The target was the L-rhamnose operon regulatory protein from Enterobacteriaceae.

Target sequence: MPWRINFLSLRTLHRQLKQQTGLTPQRYLNRLRLMKARHLLRHSEASVTDIAYRCGFSDSNHFSTLFRREFNWSPRDIRQGRDGFLQ

Starting antibody Fv, numbered sequentially along each chain: VH: EVQLVESGGGLVQPGRSLRLSCTASGFTFSSSIMSWVRQAPGKGLEWVAEIRYKKRKYHTEYAESVKGRFTISRDDSKSIVYLQMNSLRTEDTALYYCTRLEYLSNNPLFLLAFVLDVWGKGTTVTVSS VL: DIQMTQSPSSVSASVGDRVTITCRASQSILDDLNWYQQKPGKAPKLLIYAASILQSGVPSRFSGSGSGTDFTLTISSLQPEDFASYFCQQTLIYPATFGGGTKVEME

This is the structural model for those sequences.
Amino acid sequence: MPWRINFLSLRTLHRQLKQQTGLTPQRYLNRLRLMKARHLLRHSEASVTDIAYRCGFSDSNHFSTLFRREFNWSPRDIRQGRDGFLQ
Amino acid sequence: EVQLVESGGGLVQPGRSLRLSCTASGFTFSSSIMSWVRQAPGKGLEWVAEIRYKKRKYHTEYAESVKGRFTISRDDSKSIVYLQMNSLRTEDTALYYCTRLEYLSNNPLFLLAFVLDVWGKGTTVTVSS
Amino acid sequence: DIQMTQSPSSVSASVGDRVTITCRASQSILDDLNWYQQKPGKAPKLLIYAASILQSGVPSRFSGSGSGTDFTLTISSLQPEDFASYFCQQTLIYPATFGGGTKVEME
Repeated sequence: MPWRINFLSLRTLHRQLKQQTGLTPQRYLNRLRLMKARHLLRHSEASVTDIAYRCGFSDSNHFSTLFRREFNWSPRDIRQGRDGFLQ
Repeated sequence: EVQLVESGGGLVQPGRSLRLSCTASGFTFSSSIMSWVRQAPGKGLEWVAEIRYKKRKYHTEYAESVKGRFTISRDDSKSIVYLQMNSLRTEDTALYYCTRLEYLSNNPLFLLAFVLDVWGKGTTVTVSS
Repeated sequence: DIQMTQSPSSVSASVGDRVTITCRASQSILDDLNWYQQKPGKAPKLLIYAASILQSGVPSRFSGSGSGTDFTLTISSLQPEDFASYFCQQTLIYPATFGGGTKVEME
């Protein structure tokens, strides 16, 4: 399974996550993956495509769409510091 | 051989300042992320500060416990990273390690991971009245 | 901040014992968990990154497991050189916090 992060996926985790965050396990997982991707974009020179892949996304276009929705900036914008992080 | 050598530690009174230095060798310092981690006597590890490289505009991050008092900086021409410590407190007493933050990727199954892969021997700072 | 709770704080063991150390995160950190070994008087050394991947040169008696919030470092058969302190570290979210450490000492 070269492209998946192997999580402990228990029904207890599913229930607790929804109660604590208001999110399904899949949406919570995607948020964490997107936060990791933003961290890598800010702090490494890995390509956008490589980051998407290594964060568990199989399609970099879908990754970019989800990323933009979560953060209101594209992955390229974050890499370039357009969100003000590098100032 | 990759090495980090810290210096500048000592005994100082509370409220005083001290500057630590870390000299790097054996790797491309100018493209590396450098950080400081401290360990109080008989205690665990606490991340203190880190600094990026020129392409990342030398961006810095600090632990909340030191923000506003400590400044991390670097001189790429000398391969030295510094920690300027102002307004020192007794709780800053620790062994201060210089470290290199690296990201590792060993195959397509695993995500990039940030690690502290190179550590110096540390330099001791004692803040006591 | 993400709190990393490590247990036990110390363990007394003999050569040949199986030793298990746990690390619990206050929220999910995916698999972004490193393990470091620190021998007395020495700097820490990276053992395991990404929860389960052994760093180059680390003996196969060391293994890591877990994801999410619960992580384990196991030494399958303790050797004399393994008496040391062990620290976990999360690297998903700044600040990159460490666990409080576990001292493995000779019984």

All structures and outcomes described here were computed, and no affinity was measured.

## Mutant 1: VH 56, 111 and 112

Three VH replacements were combined: R to D at position 56, L to F at 111 and L to E at 112. The arginine had formed a salt bridge with target E45, and both leucines had lain against target R54. The mutant was expected to be a weaker binder than the starting design, which remained the parent sequence. No reliable pose emerged, although a carboxylate at VH 56 would plausibly repel E45.

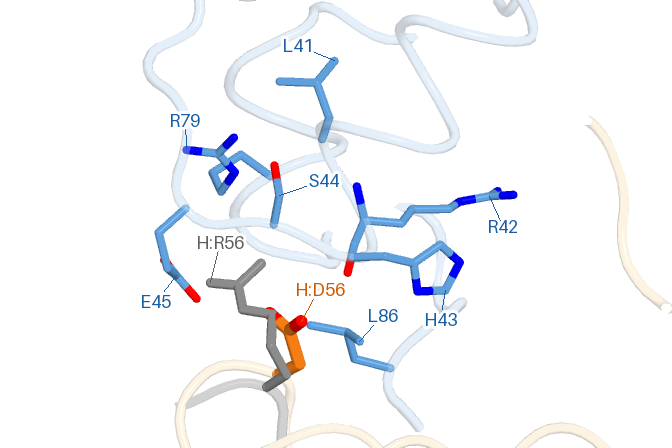
R to D at VH position 56, overlaid on the parent pose near target E45 and R79, with the old side chain gray, the new orange and target residues blue. In every panel, a dashed line is a polar contact in that particular model; the description keeps to bonds found in a majority of the models.

## Mutant 2: VH 108 and 110

In CDR-H3, P to N at position 108 accompanied F to G at 110. The proline had grazed target Y53 and R54, and the phenylalanine backbone had hydrogen-bonded to R54. The pair was predicted to strengthen binding and entered the parent sequence. VH N108 made no lasting contact, VH G110 only brushed the target, and VH L112 lost its backbone hydrogen bond to target K36, so the contacts did not explain the gain.

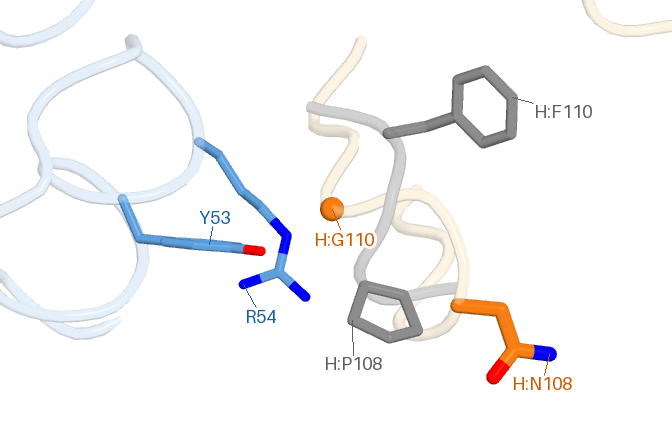
P to N at VH position 108 and F to G at 110 near target Y53 and R54, with the old binder overlaid on the new pose.

## Mutant 3: VH 114 and VL 32

F to H at VH position 114 was paired with D to E at VL position 32. The phenylalanine had rested against target H39, L40 and H43, while the aspartate had formed a salt bridge with target K36. Weaker binding was predicted, and neither replacement was kept. The complex could not be modelled confidently; a more polar ring or a longer acid may have fitted poorly.

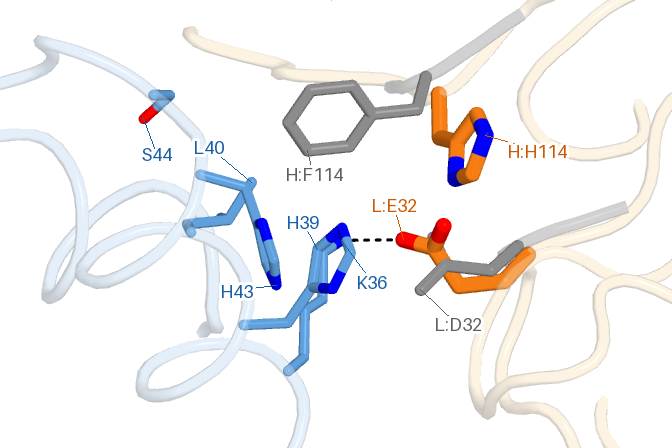
F to H at VH position 114 and D to E at VL position 32, with target K36, H39, L40 and H43.

## Mutant 4: VL 30 and 92

VL received L to K at position 30 and L to Y at 92. Both leucines had touched target K36, and the first also reached target L32 and R33. This mutant was expected to be a far weaker binder and was discarded. Its pose was uncertain, but lysine beside R33 and K36 could have caused repulsion, and tyrosine could have crowded the site.

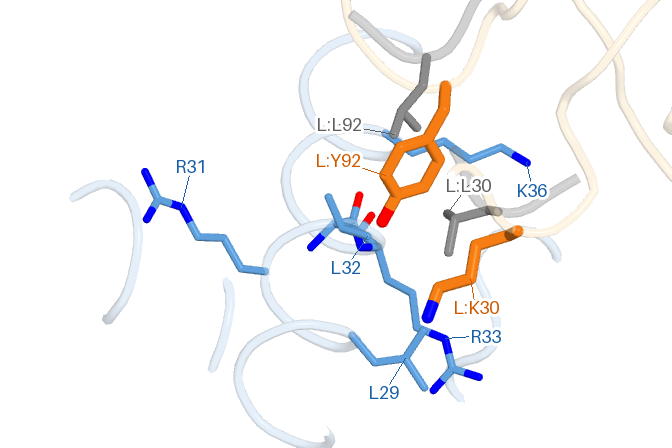
L to K at VL position 30 and L to Y at 92, overlaid on the parent pose near target L32, R33 and K36.

## Mutant 5: VH 57 and 59, VL 28

The replacements were K to S at VH position 57, H to M at VH 59 and S to Y at VL 28. The lysine had skimmed target L86, the histidine had contacted target F85 and L86, and the serine had met target Y28. Predicted binding was essentially unchanged, and the parent sequence stood. VL Y28 additionally reached target I5, L29 and L32, whereas VH M59 lacked the histidine's hydrogen bond to the F85 backbone and VH S57 made no steady contact. Gains and losses may have cancelled.

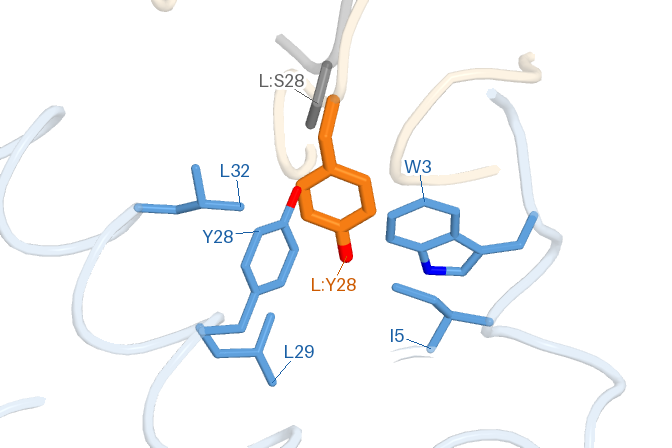
S to Y at VL position 28 near target I5, Y28, L29 and L32, with the old binder overlaid on the new pose.

## Mutant 6: VH 33 and 103

This mutant carried I to T at VH position 33 and Y to L at VH 103, where the old residues had touched target H43 and S44, respectively. The replacements were predicted to strengthen binding greatly, and both were carried forward. VH T33 left the interface, VH L103 settled against target L40, and VH R56 gained packing against target H43 and E45. VH H59 lost its hydrogen bond to target F85, and VL I93 its packing on target M35. Better hydrophobic pairing and a closer-seated arginine may have outweighed these losses, though neither replacement was tested alone.

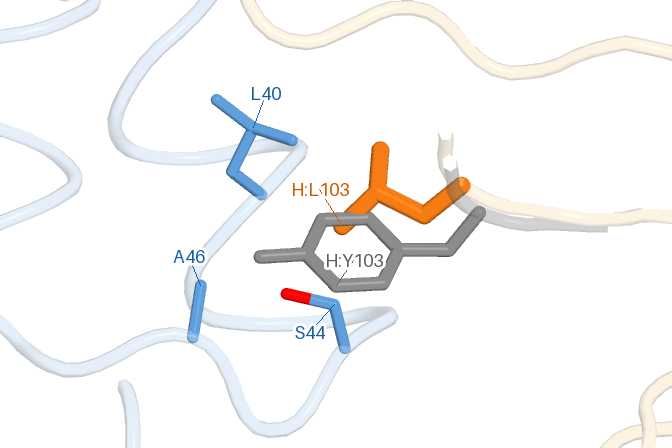
Y to L at VH position 103, with target L40, S44 and A46.

## Mutant 7: VH 52 and 112, VL 93

R to K at VH position 52 was combined with L to I at VH 112 and I to D at VL 93. The arginine had hydrogen-bonded to target H43, the leucine had contacted target L40, I51 and R54, and the isoleucine had grazed target M35 and H39. Expected to be a stronger binder, this mutant became the parent sequence. VH K52 preserved the H43 bond, while VL D93 remained peripheral. VH I112 kept L40 and R54 and restored the backbone hydrogen bond to target K36, and VH F114 extended to target S44. This suggested a better-seated CDR-H3, without isolating the cause.

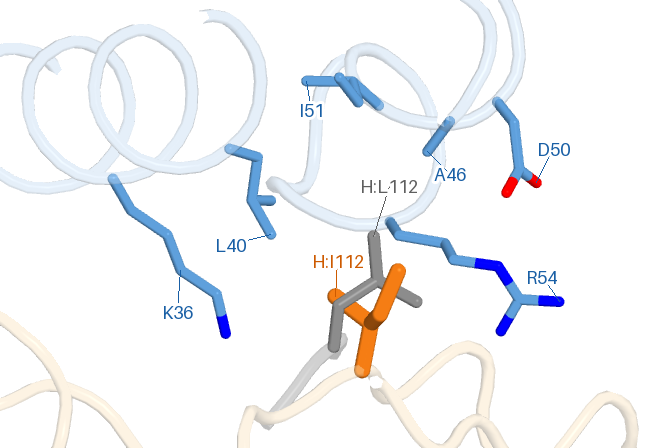
L to I at VH position 112, with target K36, L40, I51 and R54.

## Mutant 8: VH 56 and 110, VL 91

R to D at VH position 56 came with G to L at VH 110 and T to D at VL 91. The arginine had paired with target E45 and hydrogen-bonded to the backbones of target L41 and R79; the glycine and threonine had only brushed target R54 and H39, respectively. Binding was predicted to weaken sharply, and the parent sequence was retained. No dependable pose was obtained, but charge reversal opposite E45 was again a likely contributor.

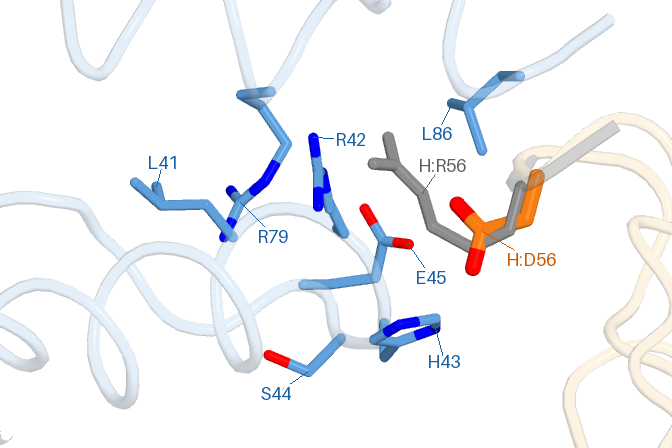
R to D at VH position 56, overlaid on the parent pose near target L41, E45 and R79.

## Mutant 9: VH 53 and VL 94

Y to F was introduced at both VH position 53 and VL position 94. The first tyrosine had hydrogen-bonded to target E45, and the second had lain against target H39 and H43. The pair was predicted to weaken binding and was dropped. Both rings kept their packing, but the bond to E45 vanished, and VH R56 traded H43 packing for a hydrogen bond to the target R42 backbone. The missing VH hydroxyl offered the simplest explanation, although the VL replacement may have contributed.

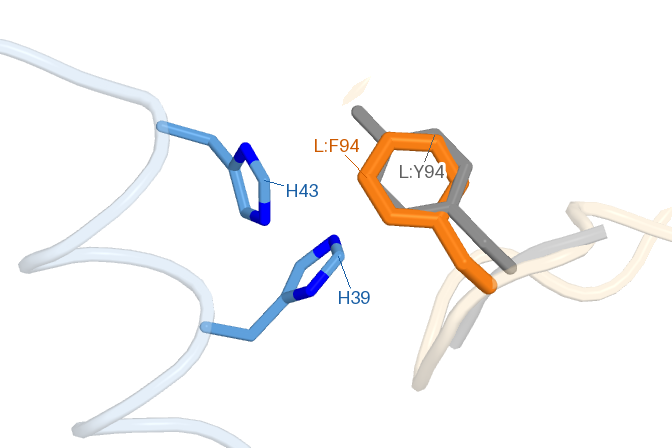
Y to F at VL position 94, with target H39 and H43.

## Mutant 10: VH 57 and 110, VL 30

K to V at VH position 57 joined G to A at VH 110 and L to I at VL 30. The lysine had contacted target L86, the glycine had skimmed target R54, and the leucine had spanned target L32, R33 and K36. A much weaker binder was expected, so none was adopted. The pose shifted, with VH V57 engaging target Q87 and VL I30 losing R33. Although unchanged, VH R56 lost its interactions with target L41, H43 and E45, for which new polar contacts elsewhere apparently did not compensate.

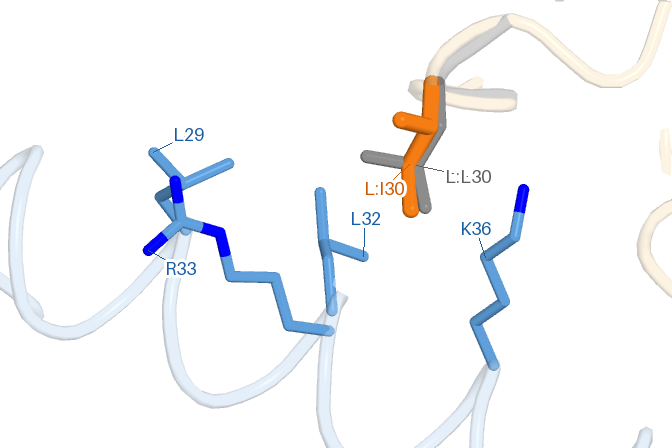
L to I at VL position 30, with target L32, R33 and K36.

## Mutant 11: VH 55 and 56

K to H at VH position 55 and R to Y at VH 56 altered residues that had each formed a salt bridge with target E45. They were predicted to weaken binding substantially and were rejected. VH H55 still touched E45, and VH Y56 met target H43 and hydrogen-bonded to the target S44 backbone, but neither salt bridge survived. Largely neutral rings were probably poor substitutes for positive charge here.

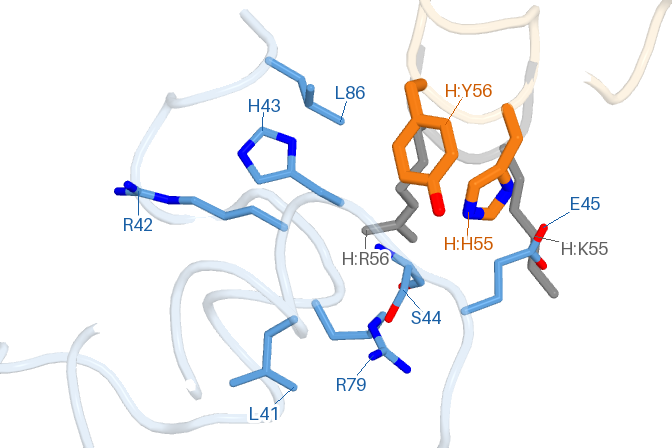
K to H at VH position 55 and R to Y at 56, with target H43, S44 and E45.

## Mutant 12: VH 56, VL 30 and 32

R to M at VH position 56 accompanied L to H at VL 30 and D to G at VL 32. The arginine and aspartate had paired with target E45 and K36, respectively, and the leucine had covered target L32, R33 and K36. The mutant was expected to bind far more weakly and was set aside. VH M56 touched target H43 and S44, VL H30 kept only L32, and VL G32 lost contact. The missing salt bridges probably mattered, even though VL D31 took over the pairing with K36.

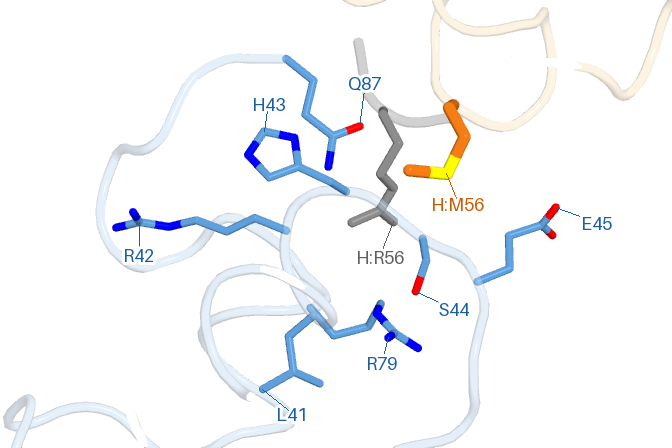
R to M at VH position 56, with target H43, S44 and E45.

## Mutant 13: VH 55 and 110

VH received K to R at position 55, a salt-bridge partner of target E45, and G to L at 110, which had grazed target R54. Predicted binding hardly moved, leaving the parent sequence in place. VH R55 maintained the salt bridge and VH L110 remained marginal, suggesting that either cation served at 55 and that glycine was not essential at 110.

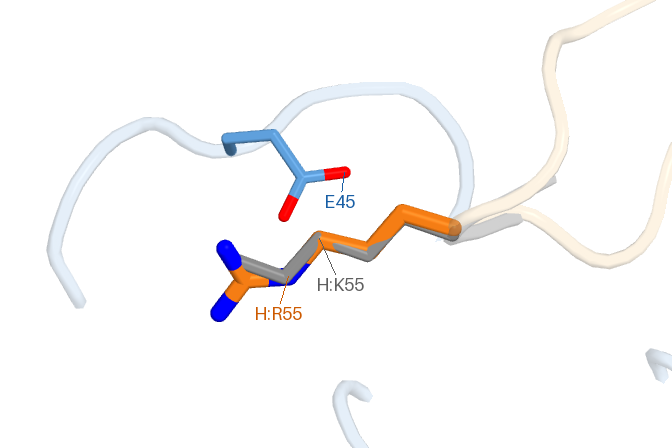
K to R at VH position 55, with target E45.

## Mutant 14: VH 57 and VL 28

K to R at VH position 57 was paired with S to R at VL 28. The lysine had rested on target L86, and the serine had lightly touched target Y28 and L32. The mutant was expected to bind about as well as the parent sequence and was not adopted. VH R57 kept L86 and VL R28 packed more fully against the serine's neighbours, apparently to little benefit.

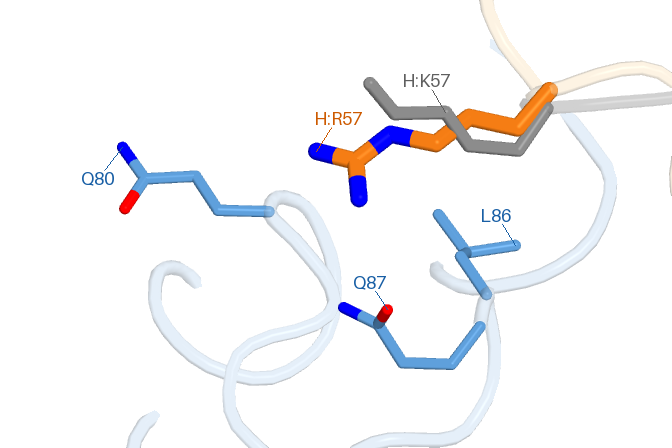
K to R at VH position 57, with target Q80, L86 and Q87.

## Mutant 15: VH 55 and 57

K to R at VH position 55 recurred, now with K to N at VH 57; the lysines had contacted target E45 and L86, respectively. No appreciable change in binding was predicted, and the parent sequence stayed. VH R55 held the salt bridge, while VH N57 kept its packing and added a hydrogen bond to the L86 backbone. Charge therefore seemed dispensable at VH 57.

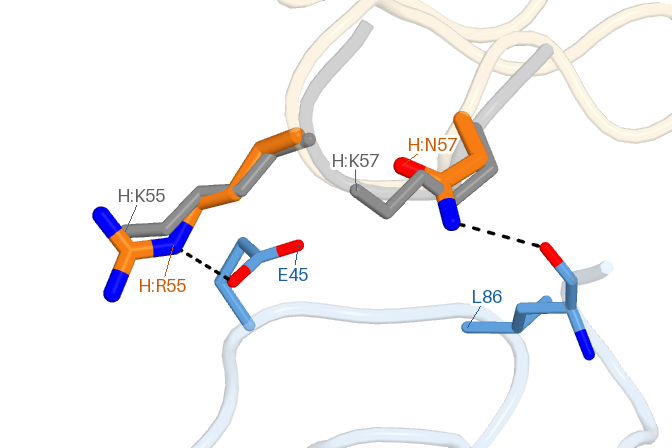
K to R at VH position 55 and K to N at 57, with target E45 and L86.

## Mutant 16: VH 107 and 111

N to V at VH position 107 was combined with L to Q at VH 111. Both old residues had hydrogen-bonded to target R54, the leucine through its backbone. Binding was predicted to remain similar, and neither replacement was retained. VH V107 lost its bond, whereas VH Q111 preserved the backbone interaction. A new salt bridge between VL D31 and target K36 may have offset the loss.

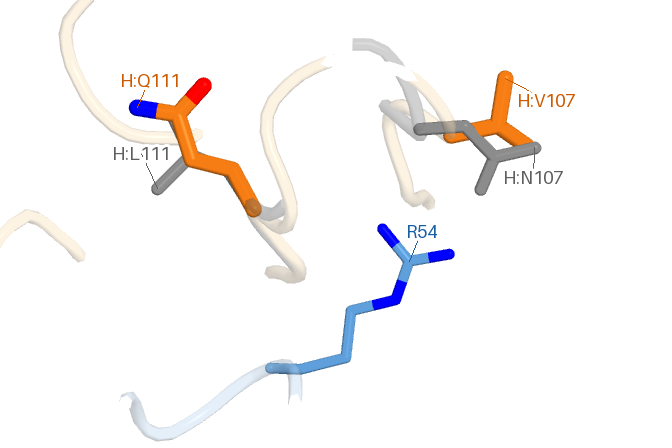
N to V at VH position 107 and L to Q at 111, with target R54.

## Final design and target preferences

The best design was mutant 7, expected to be a far stronger binder than the start. Its accumulated replacements gave VH T33, K52, L103, N108, G110 and I112, and VL D93.

Final sequence: VH: EVQLVESGGGLVQPGRSLRLSCTASGFTFSSSTMSWVRQAPGKGLEWVAEIKYKKRKYHTEYAESVKGRFTISRDDSKSIVYLQMNSLRTEDTALYYCTRLELLSNNNLGLIAFVLDVWGKGTTVTVSS VL: DIQMTQSPSSVSASVGDRVTITCRASQSILDDLNWYQQKPGKAPKLLIYAASILQSGVPSRFSGSGSGTDFTLTISSLQPEDFASYFCQQTLDYPATFGGGTKVEME

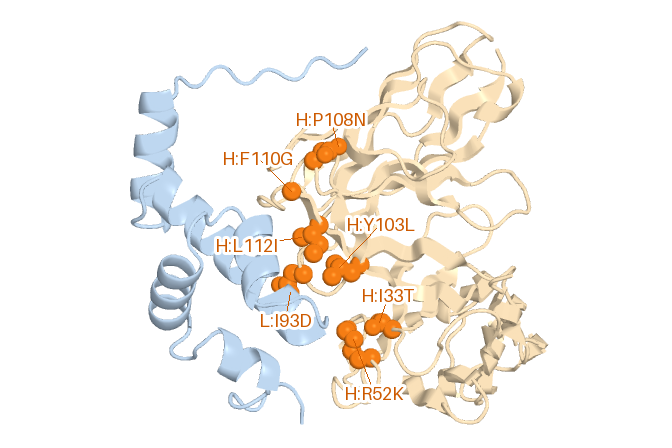
The final complex, with the target pale blue, the binder pale orange and side chains differing from the start as orange spheres.

The predictions favored cations and hydrogen-bond donors around target E45: arginine at VH 56, lysine or arginine at VH 55, and tyrosine at VH 53. Against target H39, L40 and H43, they favored aliphatic residues at VH 103 and 112, aromatic rings at VH 114 and VL 94, and a donor at VH 52. Target K36 was best accommodated by aspartate at VL 32 with leucines at VL 30 and 92. VH 57, 110 and 111 and VL 28 tolerated varied side chains in some combinations, but added contacts there brought no clear predicted gain.

Because replacements were always grouped, these preferences remain inferences. The predictions argued most consistently against replacing VH R56 or displacing it from E45, and also against basic or polar residues at VL 30 and disturbance of the VL D32 salt bridge.